A tryptophan stands out among the methionines, leucines and isoleucine of one helical face of the lysozyme inhibitor LprI family protein from Desulfovibrio. That face, with its neighboring glycine-containing loops, is the site addressed here by a nanobody. Every structure and outcome below is a computed prediction, with no measured affinity behind it.

Target sequence: MNPPTGSQSTAPDADQDDFSPAQADSLFSPAYQACMDRAAGVTTDMQDCIAAELERLEKVIALKQVALAPVLGEERAKSLHEAVVAWESLRKNGSSAMYDPDGGTLSPLIASMWYLEQTARMAQWLNNLGENAE

Starting nanobody: EVQLQASGGGFVQPGGSLRLSCAASGSISSINVIGWFRQAPGKEREFVSAIFLNFSLFSYYADSVKGRFTISRDNSKNTVYLQMNSLRAEDTATYYCAPVTDDLTDANSPYWGQGTQVTVSS

Structure prediction before any mutation:
């Protein structure tokens, strides 16, 4: 019978956390995760965390687009550009759709979180595309 | 209109565990945040934990329960859970789950429903 443990320092026994930093690090930076933990559910502080992570992710996206264009070749680079244009429209319009003016003080945060998540998924897709193109 | 119902309370000794369920009458896909709250006799209702649904994001815990309680959801069952470990007498209360539309630190919800009693006693 395995001894019960609540310690997270034991590597093979880390399943006690439902939202450990390890589960979120595929989309978001450790700095973002720490920022949101410090915000402790205070909406304005969470918005600041989102803004900082957006800035980071937008730099990643811009750099990956520049790096991928010559590797993909002309036809695929044009398709990537069109995808990025469509994605910009998607994240703006989808964020507006997530905002419920009657949805309480969390509604702007929910819209911002959706916007951030689409931005993180675009960065992830570009990273994966770069690995496959090489 | 989705109704949320808390269940799974009971009697447990100090150091014991219980798992509470928050079951929805329909799909919870339109609910962005579900929170657990508790109220002991003669005390104000207080925040316990909240989970953000439909995002690759996280949960929050009141300081008094961090490290002992875990909030989670079942992706297939329209249910949110509160796993309560290392229970203490101070955790004795009626526990409620509700949609959260305002700041998480405000225990303010129009839909409290029936609660479930948790009693931690020798």
């Amino acid at each position: 019978m395995n001894p019960p443990t609540g310690s997270q320092s034991t590597a093979p026994d880390a399943d006690q956390d439902d939202f450990s930093p390890a589960q979120a690090d595929s989309l978001f930076s450790p700095a973002y995760q720490a920022c949101m933990d410090r915000a402790a559910g205070v909406t304005t502080d969470m918005q600041d965390c989102i803004a900082a992570e957006l800035e980071r992710l937008e730099k990643v996206i811009a750099l990956k687009q520049v790096a991928l264009a010559p590797v993909l070749g002309e036809e695929r680079a044009k398709s990537l550009h069109e995808a990025v244009v469509a994605w910009e429209s998607l994240r703006k319009n989808g964020s507006s759709a997530m905002y419920d003016p009657d949805g309480g003080t969390l509604s702007p945060l929910i819209a911002s979180m959706w916007y951030l998540e689409q931005t993180a998924r675009m960065a992830q897709w570009l990273n994966n595309l770069g690995e496959n193109a090489e | 209109e989705v109704q949320l119902q808390a269940s799974g309370g009971g009697f447990v000794q100090p150091g014991g565990s219980l798992r509470l369920s928050c079951a929805a009458s329909g799909s919870i896909s339109s609910i962005n945040v579900i929170g657990w709250f508790r109220q002991a006799p003669g005390k104000e209702r207080e925040f316990v934990s909240a989970i953000f649904l439909n995002f690759s994001l996280f949960s929050y815990y009141a300081d008094s329960v961090k490290g002992r309680f875990t909030i989670s959801r079942d992706n297939s069952k329209n249910t949110v859970y509160l796993q309560m470990n290392s229970l203490r007498a101070e955790d004795t209360a009626t526990y409620y789950c509700a949609p959260v539309t305002d700041d998480l630190t405000d225990a303010n919800s129009p839909y409290w429903g029936q609660g479930t009693q948790v009693t931690v006693s020798s």

Numbering is sequential along each chain, not by an antibody scheme. At the start, the nanobody's CDR2 lays Phe52, Phe55 and Phe58 on the target's helices, while CDR3 hydrogen-bonds to the target's Thr105 and Leu106. Every change is made in the nanobody, and the residues it touches are the target's. Each step is compared with the baseline, the best design so far.

What happens with Asn32→Tyr in CDR1 and Leu57→Ser in CDR2? Asn32 rests against the target's Ile110, and Leu57 grazes Phe19.

Result: A predicted gain, and both changes enter the baseline. The new tyrosine reaches Met98 as well as Ile110, while Ser57 finds no lasting partner. The pose shifts, moving the binder's Phe55 from Ile110, Met113 and Trp114 to Leu27. Broader nonpolar packing by the tyrosine may help, though neither change is tested alone.

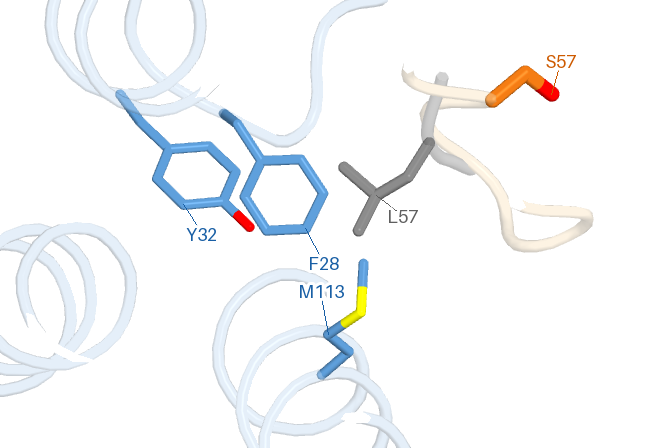
Leu57→Ser near target Phe28, Tyr32 and Met113, with the old side chain gray, the new one orange and target residues blue. Here and below, any dashes link polar atoms that lie close in one sampled model; the text follows the consensus of the predictions, so the two can differ.

How does CDR3 take Thr101→Ser with Asp103→Arg? Thr101 makes backbone hydrogen bonds with the target's Thr105 and Leu106, and Asp103 just brushes Thr105.

Result: The predicted loss is large, and no reliable pose emerges. Losing threonine's branch or reversing a charge might unsettle the loop, but there are no contacts to check.

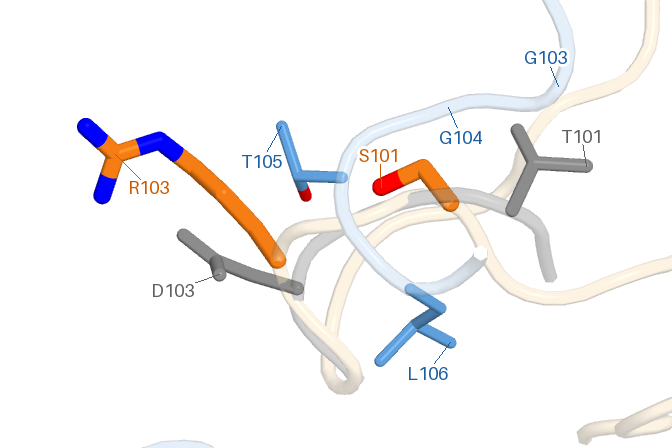
Thr101→Ser and Asp103→Arg, laid onto the earlier pose beside target Gly103, Gly104, Thr105 and Leu106.

What about Ser56→Ala in CDR2 with Asp103→Tyr? The old residues make only glancing contact, with the target's Phe28 and Thr105 respectively.

Result: This is a predicted loss. Ala56 settles against Phe28, Tyr103 still hardly meets Thr105, and a shift in pose takes the binder's Phe55 from Leu27 to Trp114. These contacts offer no clear explanation.

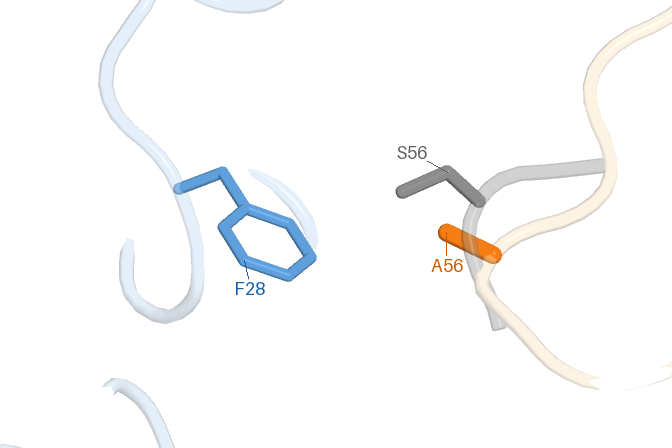
Ser56→Ala beside target Phe28.

Where do Asp103→Ile and Leu104→Phe lead? In CDR3, Asp103 skims the target's Thr105 and Leu104 lies against Gly41.

Result: To a large predicted loss, with no dependable placement. Glycine lets a neighbor approach the backbone closely, and a rigid ring may fit there less well than leucine, though the isoleucine could equally be responsible.

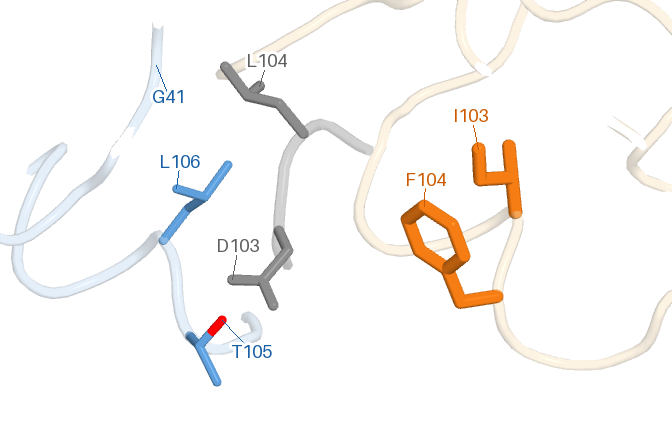
Leu104→Phe and Asp103→Ile, laid onto the earlier pose near target Gly41, Thr105 and Leu106.

What follows from Phe52→Arg and Thr101→Glu? Phe52 sits among the target's Met46, Leu109, Ile110 and Met113, while Thr101 pairs with the backbone of Thr105 and Leu106.

Result: A large loss is predicted, and the binding arrangement is uncertain. Burying a charge among those nonpolar side chains is probably costly, whatever the glutamate adds.

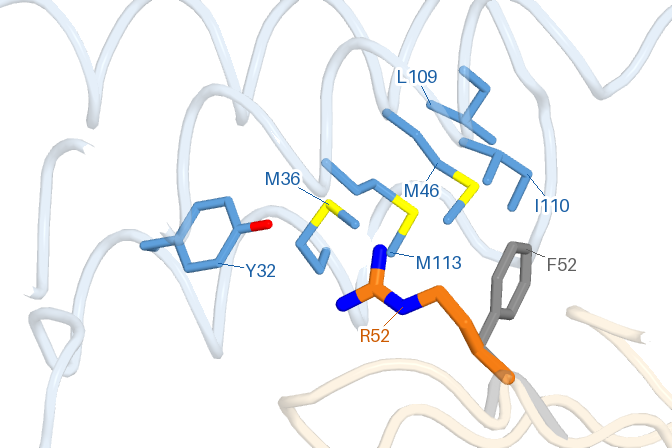
Phe52→Arg, laid onto the earlier pose among target Met46, Leu109, Ile110 and Met113.

How do Thr101→Lys and Asp102→Arg fare? Thr101 holds that same backbone pairing, and the binder's Asp102 hydrogen-bonds to the backbone and side chain of the target's Thr105.

Result: They bring a predicted gain and join the baseline. The pose shifts, and Arg102 takes over the backbone pairing, leaving Lys101 only lightly against Gly103 and Leu106. The arginine also lies along Gly103 and Gly104 and bonds to the backbone of the target's own Asp102. Its long side chain plausibly suits this exposed loop. Elsewhere, the binder's Phe55 returns from Leu27 to Ile110, Met113 and Trp114, while its Tyr60 releases Met36 and Met46.

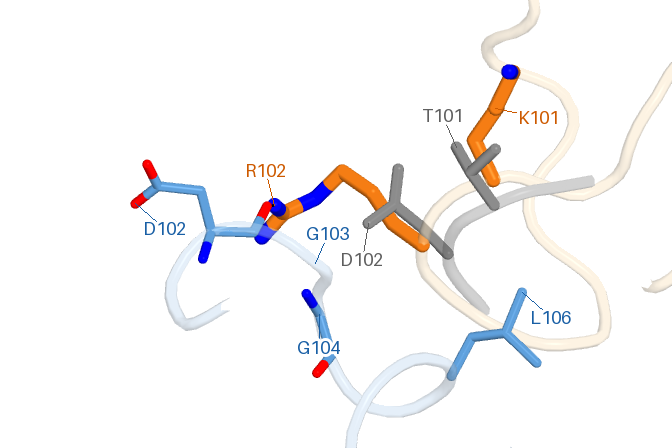
Asp102→Arg and Thr101→Lys beside target Asp102, Gly103, Gly104 and Leu106, with the old binder laid onto the new pose.

What is the effect of Phe52→Met and Lys101→Arg? Phe52 contacts the target's Met46, Leu109, Ile110 and Met113, and Lys101 grazes Gly103 and Leu106.

Result: The pair gives a large predicted loss. Met52 retains only Met113, whereas Arg101 makes the same faint contacts as lysine. The lost packing is the likelier cause, suggesting that a flexible chain cannot replace the flat ring.

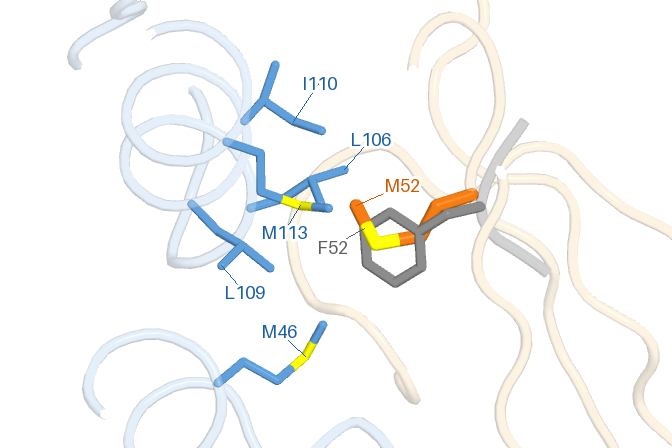
Phe52→Met among target Met46, Leu106, Leu109, Ile110 and Met113.

What comes of Phe55→Tyr with Asp103→Glu? Phe55 lies on the target's Ile110, Met113, Trp114 and Glu117, and Asp103 now hydrogen-bonds to the backbone and side chain of Thr105.

Result: A gain is predicted, so both are kept. Tyr55 trades Glu117 for Met98 and holds its other partners. Glu103 preserves the hydrogen bonds and also packs against Thr105. Each extends its side chain while keeping its basic chemistry, and either could be helping.

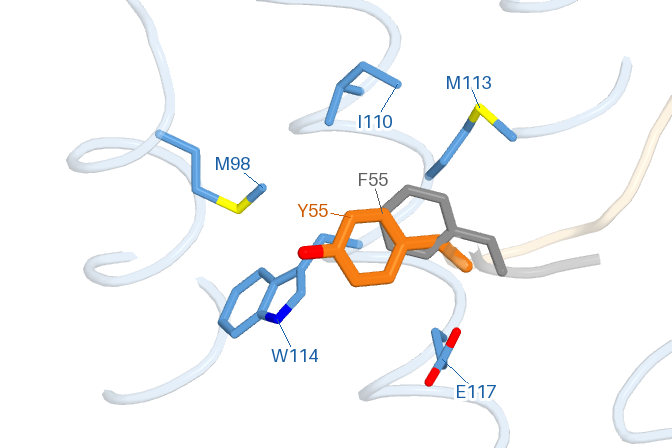
Phe55→Tyr beside target Met98, Ile110, Met113, Trp114 and Glu117.

How does the interface respond to Tyr55→Asn and Leu104→Ile? Tyr55 covers the target's Met98, Ile110, Met113 and Trp114, while Leu104 meets Gly41, Thr43 and Leu109.

Result: With a predicted loss. Asn55 hydrogen-bonds to Glu117 but gives up the ring's packing, Ile104 exchanges Leu109 for Met46, and the binder's Tyr60 recovers Met36 and Met46. The added polar bonds probably fail to repay the uncovered nonpolar surface.

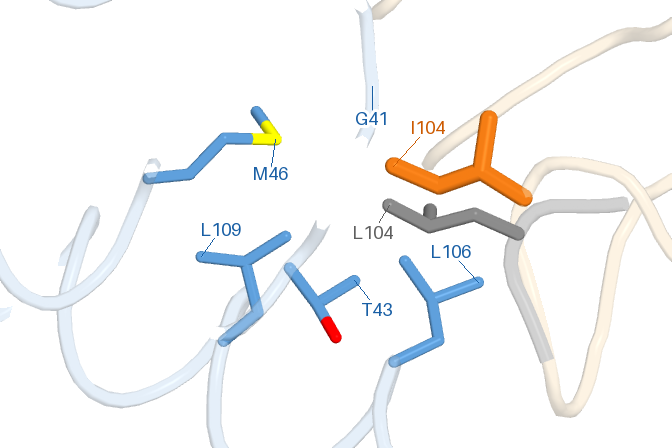
Leu104→Ile near target Gly41, Thr43, Met46, Leu106 and Leu109.

What if the changes are Tyr32→Val and Ser56→Ile? The binder's Tyr32 rests on Ile110, and Ser56 hydrogen-bonds to the target's own Tyr32.

Result: The outcome is a large predicted loss. Val32 still touches Ile110, and Ile56 swaps the hydrogen bond for packing on Phe28. The binder's Phe52 loses Ile110, while its Leu104 picks up Leu106. Since the alanine variant also fell behind, position 56 may prefer a hydroxyl, although both trials of it include another change.

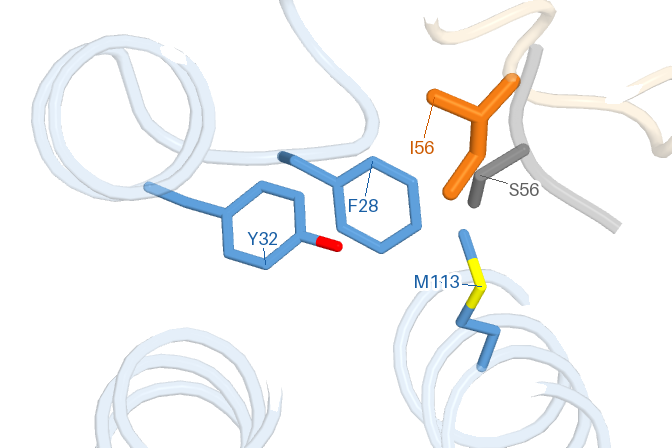
Ser56→Ile near target Phe28, Tyr32 and Met113, with the old binder laid onto the new pose.

How do Tyr55→Phe and Phe58→Tyr compare with the baseline? Tyr55 spans the target's Met98, Ile110, Met113 and Trp114, and Phe58 contacts its Tyr32, Gln33, Met36 and Met113.

Result: Together they make a predicted loss. Tyr58 bonds to the backbone of Met36 and Gly41 and packs against Met36 and Met46. Phe55 keeps only Ile110 and Trp114, although the binder's Tyr32 reaches Met98. Thinner packing at 55 may outweigh the new bonds.

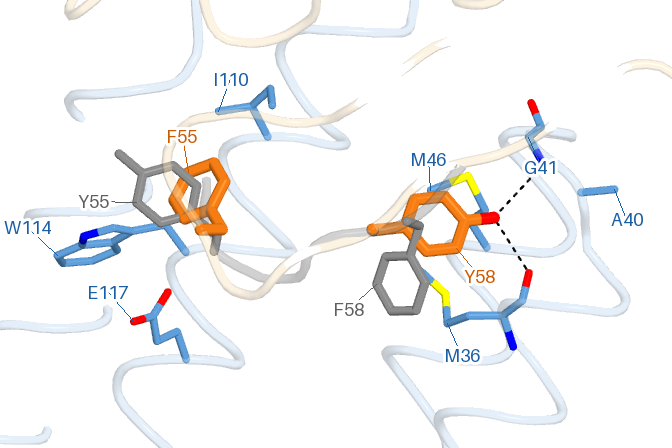
Phe58→Tyr and Tyr55→Phe with target Met36, Ala40, Gly41, Met46, Ile110 and Trp114.

And Tyr55→Phe paired with Arg102→Asn? Tyr55 lies on the patch around the target's Trp114, while Arg102 runs along the loop from Asp102 to Leu106.

Result: Here too a loss is predicted. Asn102 keeps the backbone pairing and Gly103 but loses Gly104 and the bond to the target's Asp102, so its shorter reach may matter. Phe55 retains all of tyrosine's partners and adds Glu117, so lost packing cannot be a general explanation for phenylalanine here.

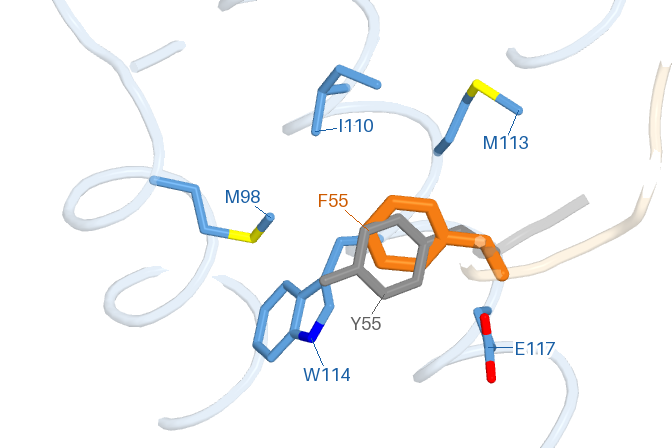
Tyr55→Phe beside target Met98, Ile110, Met113, Trp114 and Glu117.

What do Phe52→Tyr and Phe58→Leu do? Phe52 occupies the target's Met46, Leu109, Ile110 and Met113 cluster, and Phe58 meets its Tyr32, Gln33, Met36 and Met113.

Result: They produce a large predicted loss and no trustworthy pose. A hydroxyl at 52 may lack a partner in that cluster, and leucine at 58 offers less surface than a ring.

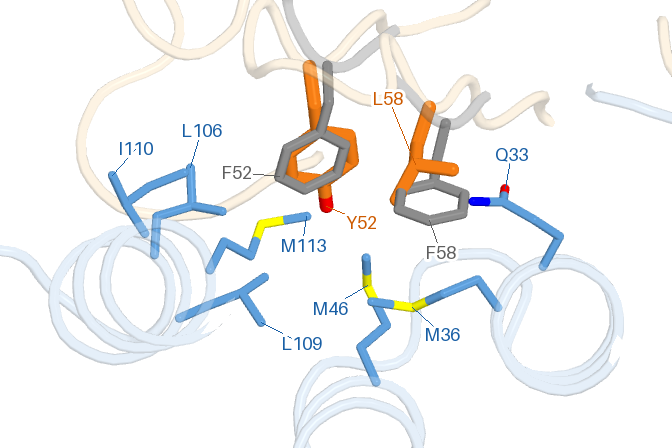
Phe52→Tyr and Phe58→Leu with target Gln33, Met36, Met46, Leu109, Ile110 and Met113.

How about Phe52→Trp with Glu103→Thr? Phe52 fills the same cluster, and Glu103 both packs against and hydrogen-bonds to the target's Thr105.

Result: The complex cannot be placed reliably, a large predicted loss. Tryptophan may be too bulky for the space, and threonine may be too short to replace glutamate.

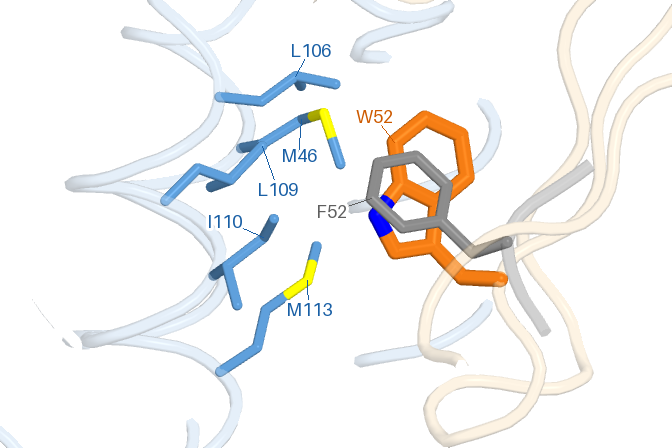
Phe52→Trp among target Met46, Leu106, Leu109, Ile110 and Met113.

What happens with Val33→Tyr in CDR1 and Ser57→Gln in CDR2? Val33 sits against the target's Leu106, and Ser57 scarcely reaches Gln33.

Result: Another large loss is predicted, without a settled pose. Crowding at Leu106 is plausible, but the glutamine cannot be excluded.

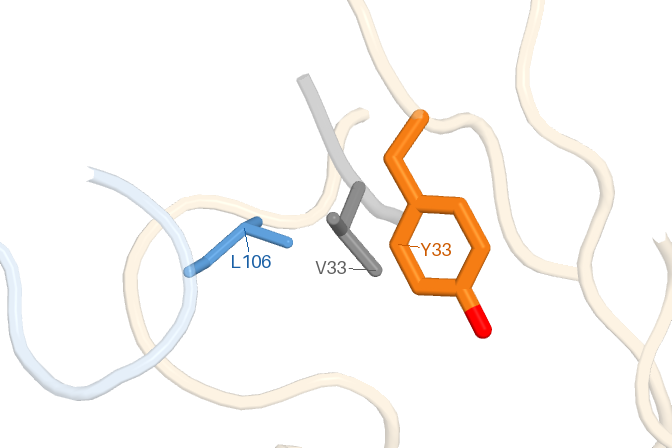
Val33→Tyr beside target Leu106.

Where do Tyr55→Val and Val100→Trp leave the design? Tyr55 covers the target's Met98, Ile110, Met113 and Trp114, while Val100 in CDR3 brushes Leu106.

Result: Far behind the baseline, with a large predicted loss and no credible pose. Valine probably cannot span the tyrosine's patch, and tryptophan may crowd the base of CDR3.

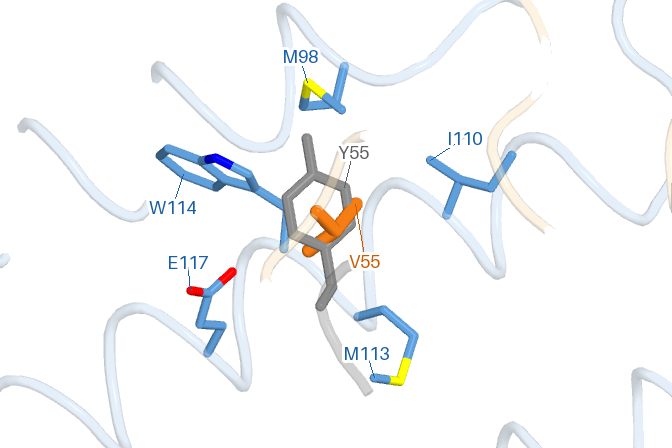
Tyr55→Val beside target Met98, Ile110, Met113, Trp114 and Glu117.

What follows from Asn54→Lys and Phe58→Tyr, both in CDR2? Asn54 grazes the target's Met113, and Phe58 contacts its Tyr32, Gln33, Met36 and Met113.

Result: A predicted gain carries both into the baseline. Lys54 has no persistent partner, while Tyr58 bonds to the backbone of Met36, Ala40 and Gly41 and packs against Met36 and Met46. The pose shifts, so that the binder's Ser56 and Ser57 bond to Asp25 and Ser57 meets Pro21, while Phe52 loses Leu109 and Tyr60 loses Ala40. The new hydroxyl seems suited to the exposed backbone, but the same change accompanied a loss when paired with Phe55, so context matters.

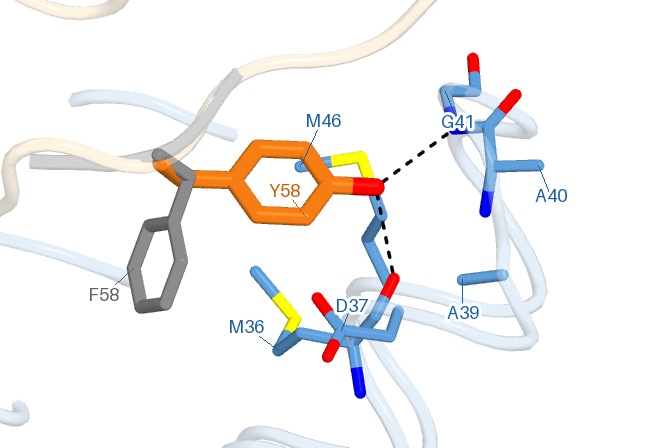
Phe58→Tyr near target Met36, Ala40, Gly41 and Met46, with the old binder laid onto the new pose.

How do Leu53→Gly in CDR2 and Arg102→Trp fare? Leu53 lightly touches the target's Pro21, and Arg102 lines the loop from Asp102 to Leu106.

Result: The predicted loss is large, and no pose is dependable. Tryptophan lacks arginine's flexibility and charge, while glycine may loosen CDR2.

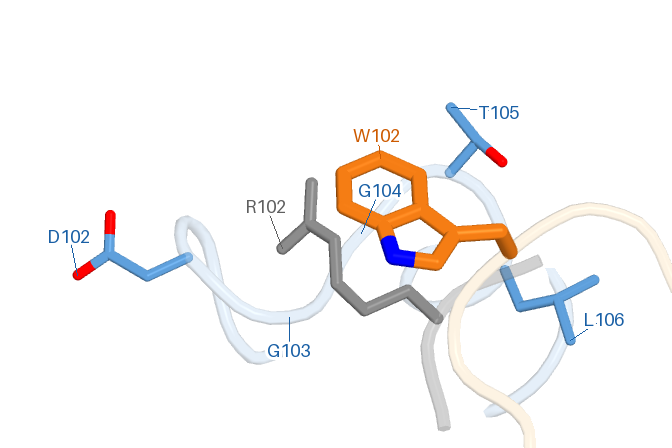
Arg102→Trp beside target Asp102, Gly103, Gly104, Thr105 and Leu106.

The best design overall is the baseline formed by Asn54→Lys and Phe58→Tyr, which also carries Asn32→Tyr, Phe55→Tyr, Leu57→Ser, Thr101→Lys, Asp102→Arg and Asp103→Glu. It shows a large predicted gain over the start, with a confidently modelled interface.

Final nanobody: EVQLQASGGGFVQPGGSLRLSCAASGSISSIYVIGWFRQAPGKEREFVSAIFLKYSSYSYYADSVKGRFTISRDNSKNTVYLQMNSLRAEDTATYYCAPVKRELTDANSPYWGQGTQVTVSS

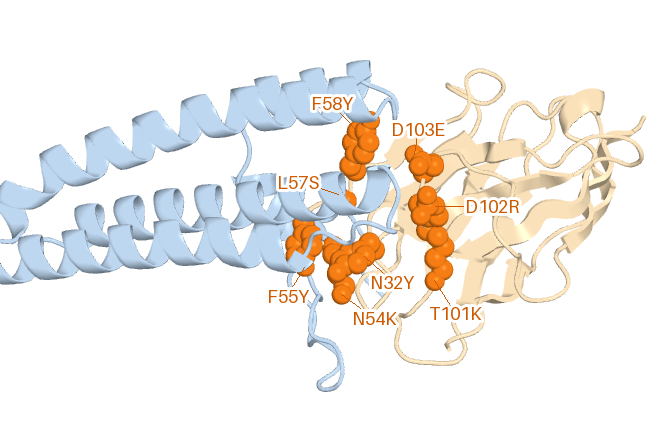
The whole final complex, with the target pale blue, the binder pale orange and side chains that differ from the start as orange spheres.

What does this target want? Because the changes come in pairs, each preference is an inference. The predictions favor an aromatic core in CDR2: phenylalanine at 52 against the target's Met46, Leu106, Ile110 and Met113, tyrosine at 55 over the Trp114 patch, and, alongside it, tyrosine at 58 bonding to the backbone around Gly41. Small polar serines at 56 and 57 suit the target's Asp25, while the binder's Tyr32 and Val33 cover Ile110 and Leu106.

In CDR3, they favor arginine at 102 along the target's glycine loop, glutamate at 103 on Thr105, and leucine at 104 against Gly41, Met46 and Leu109. They weigh against replacing Phe52, shrinking the ring at 55, making 56 nonpolar, or putting bulky aromatics at 33, 100 or 102 through 104.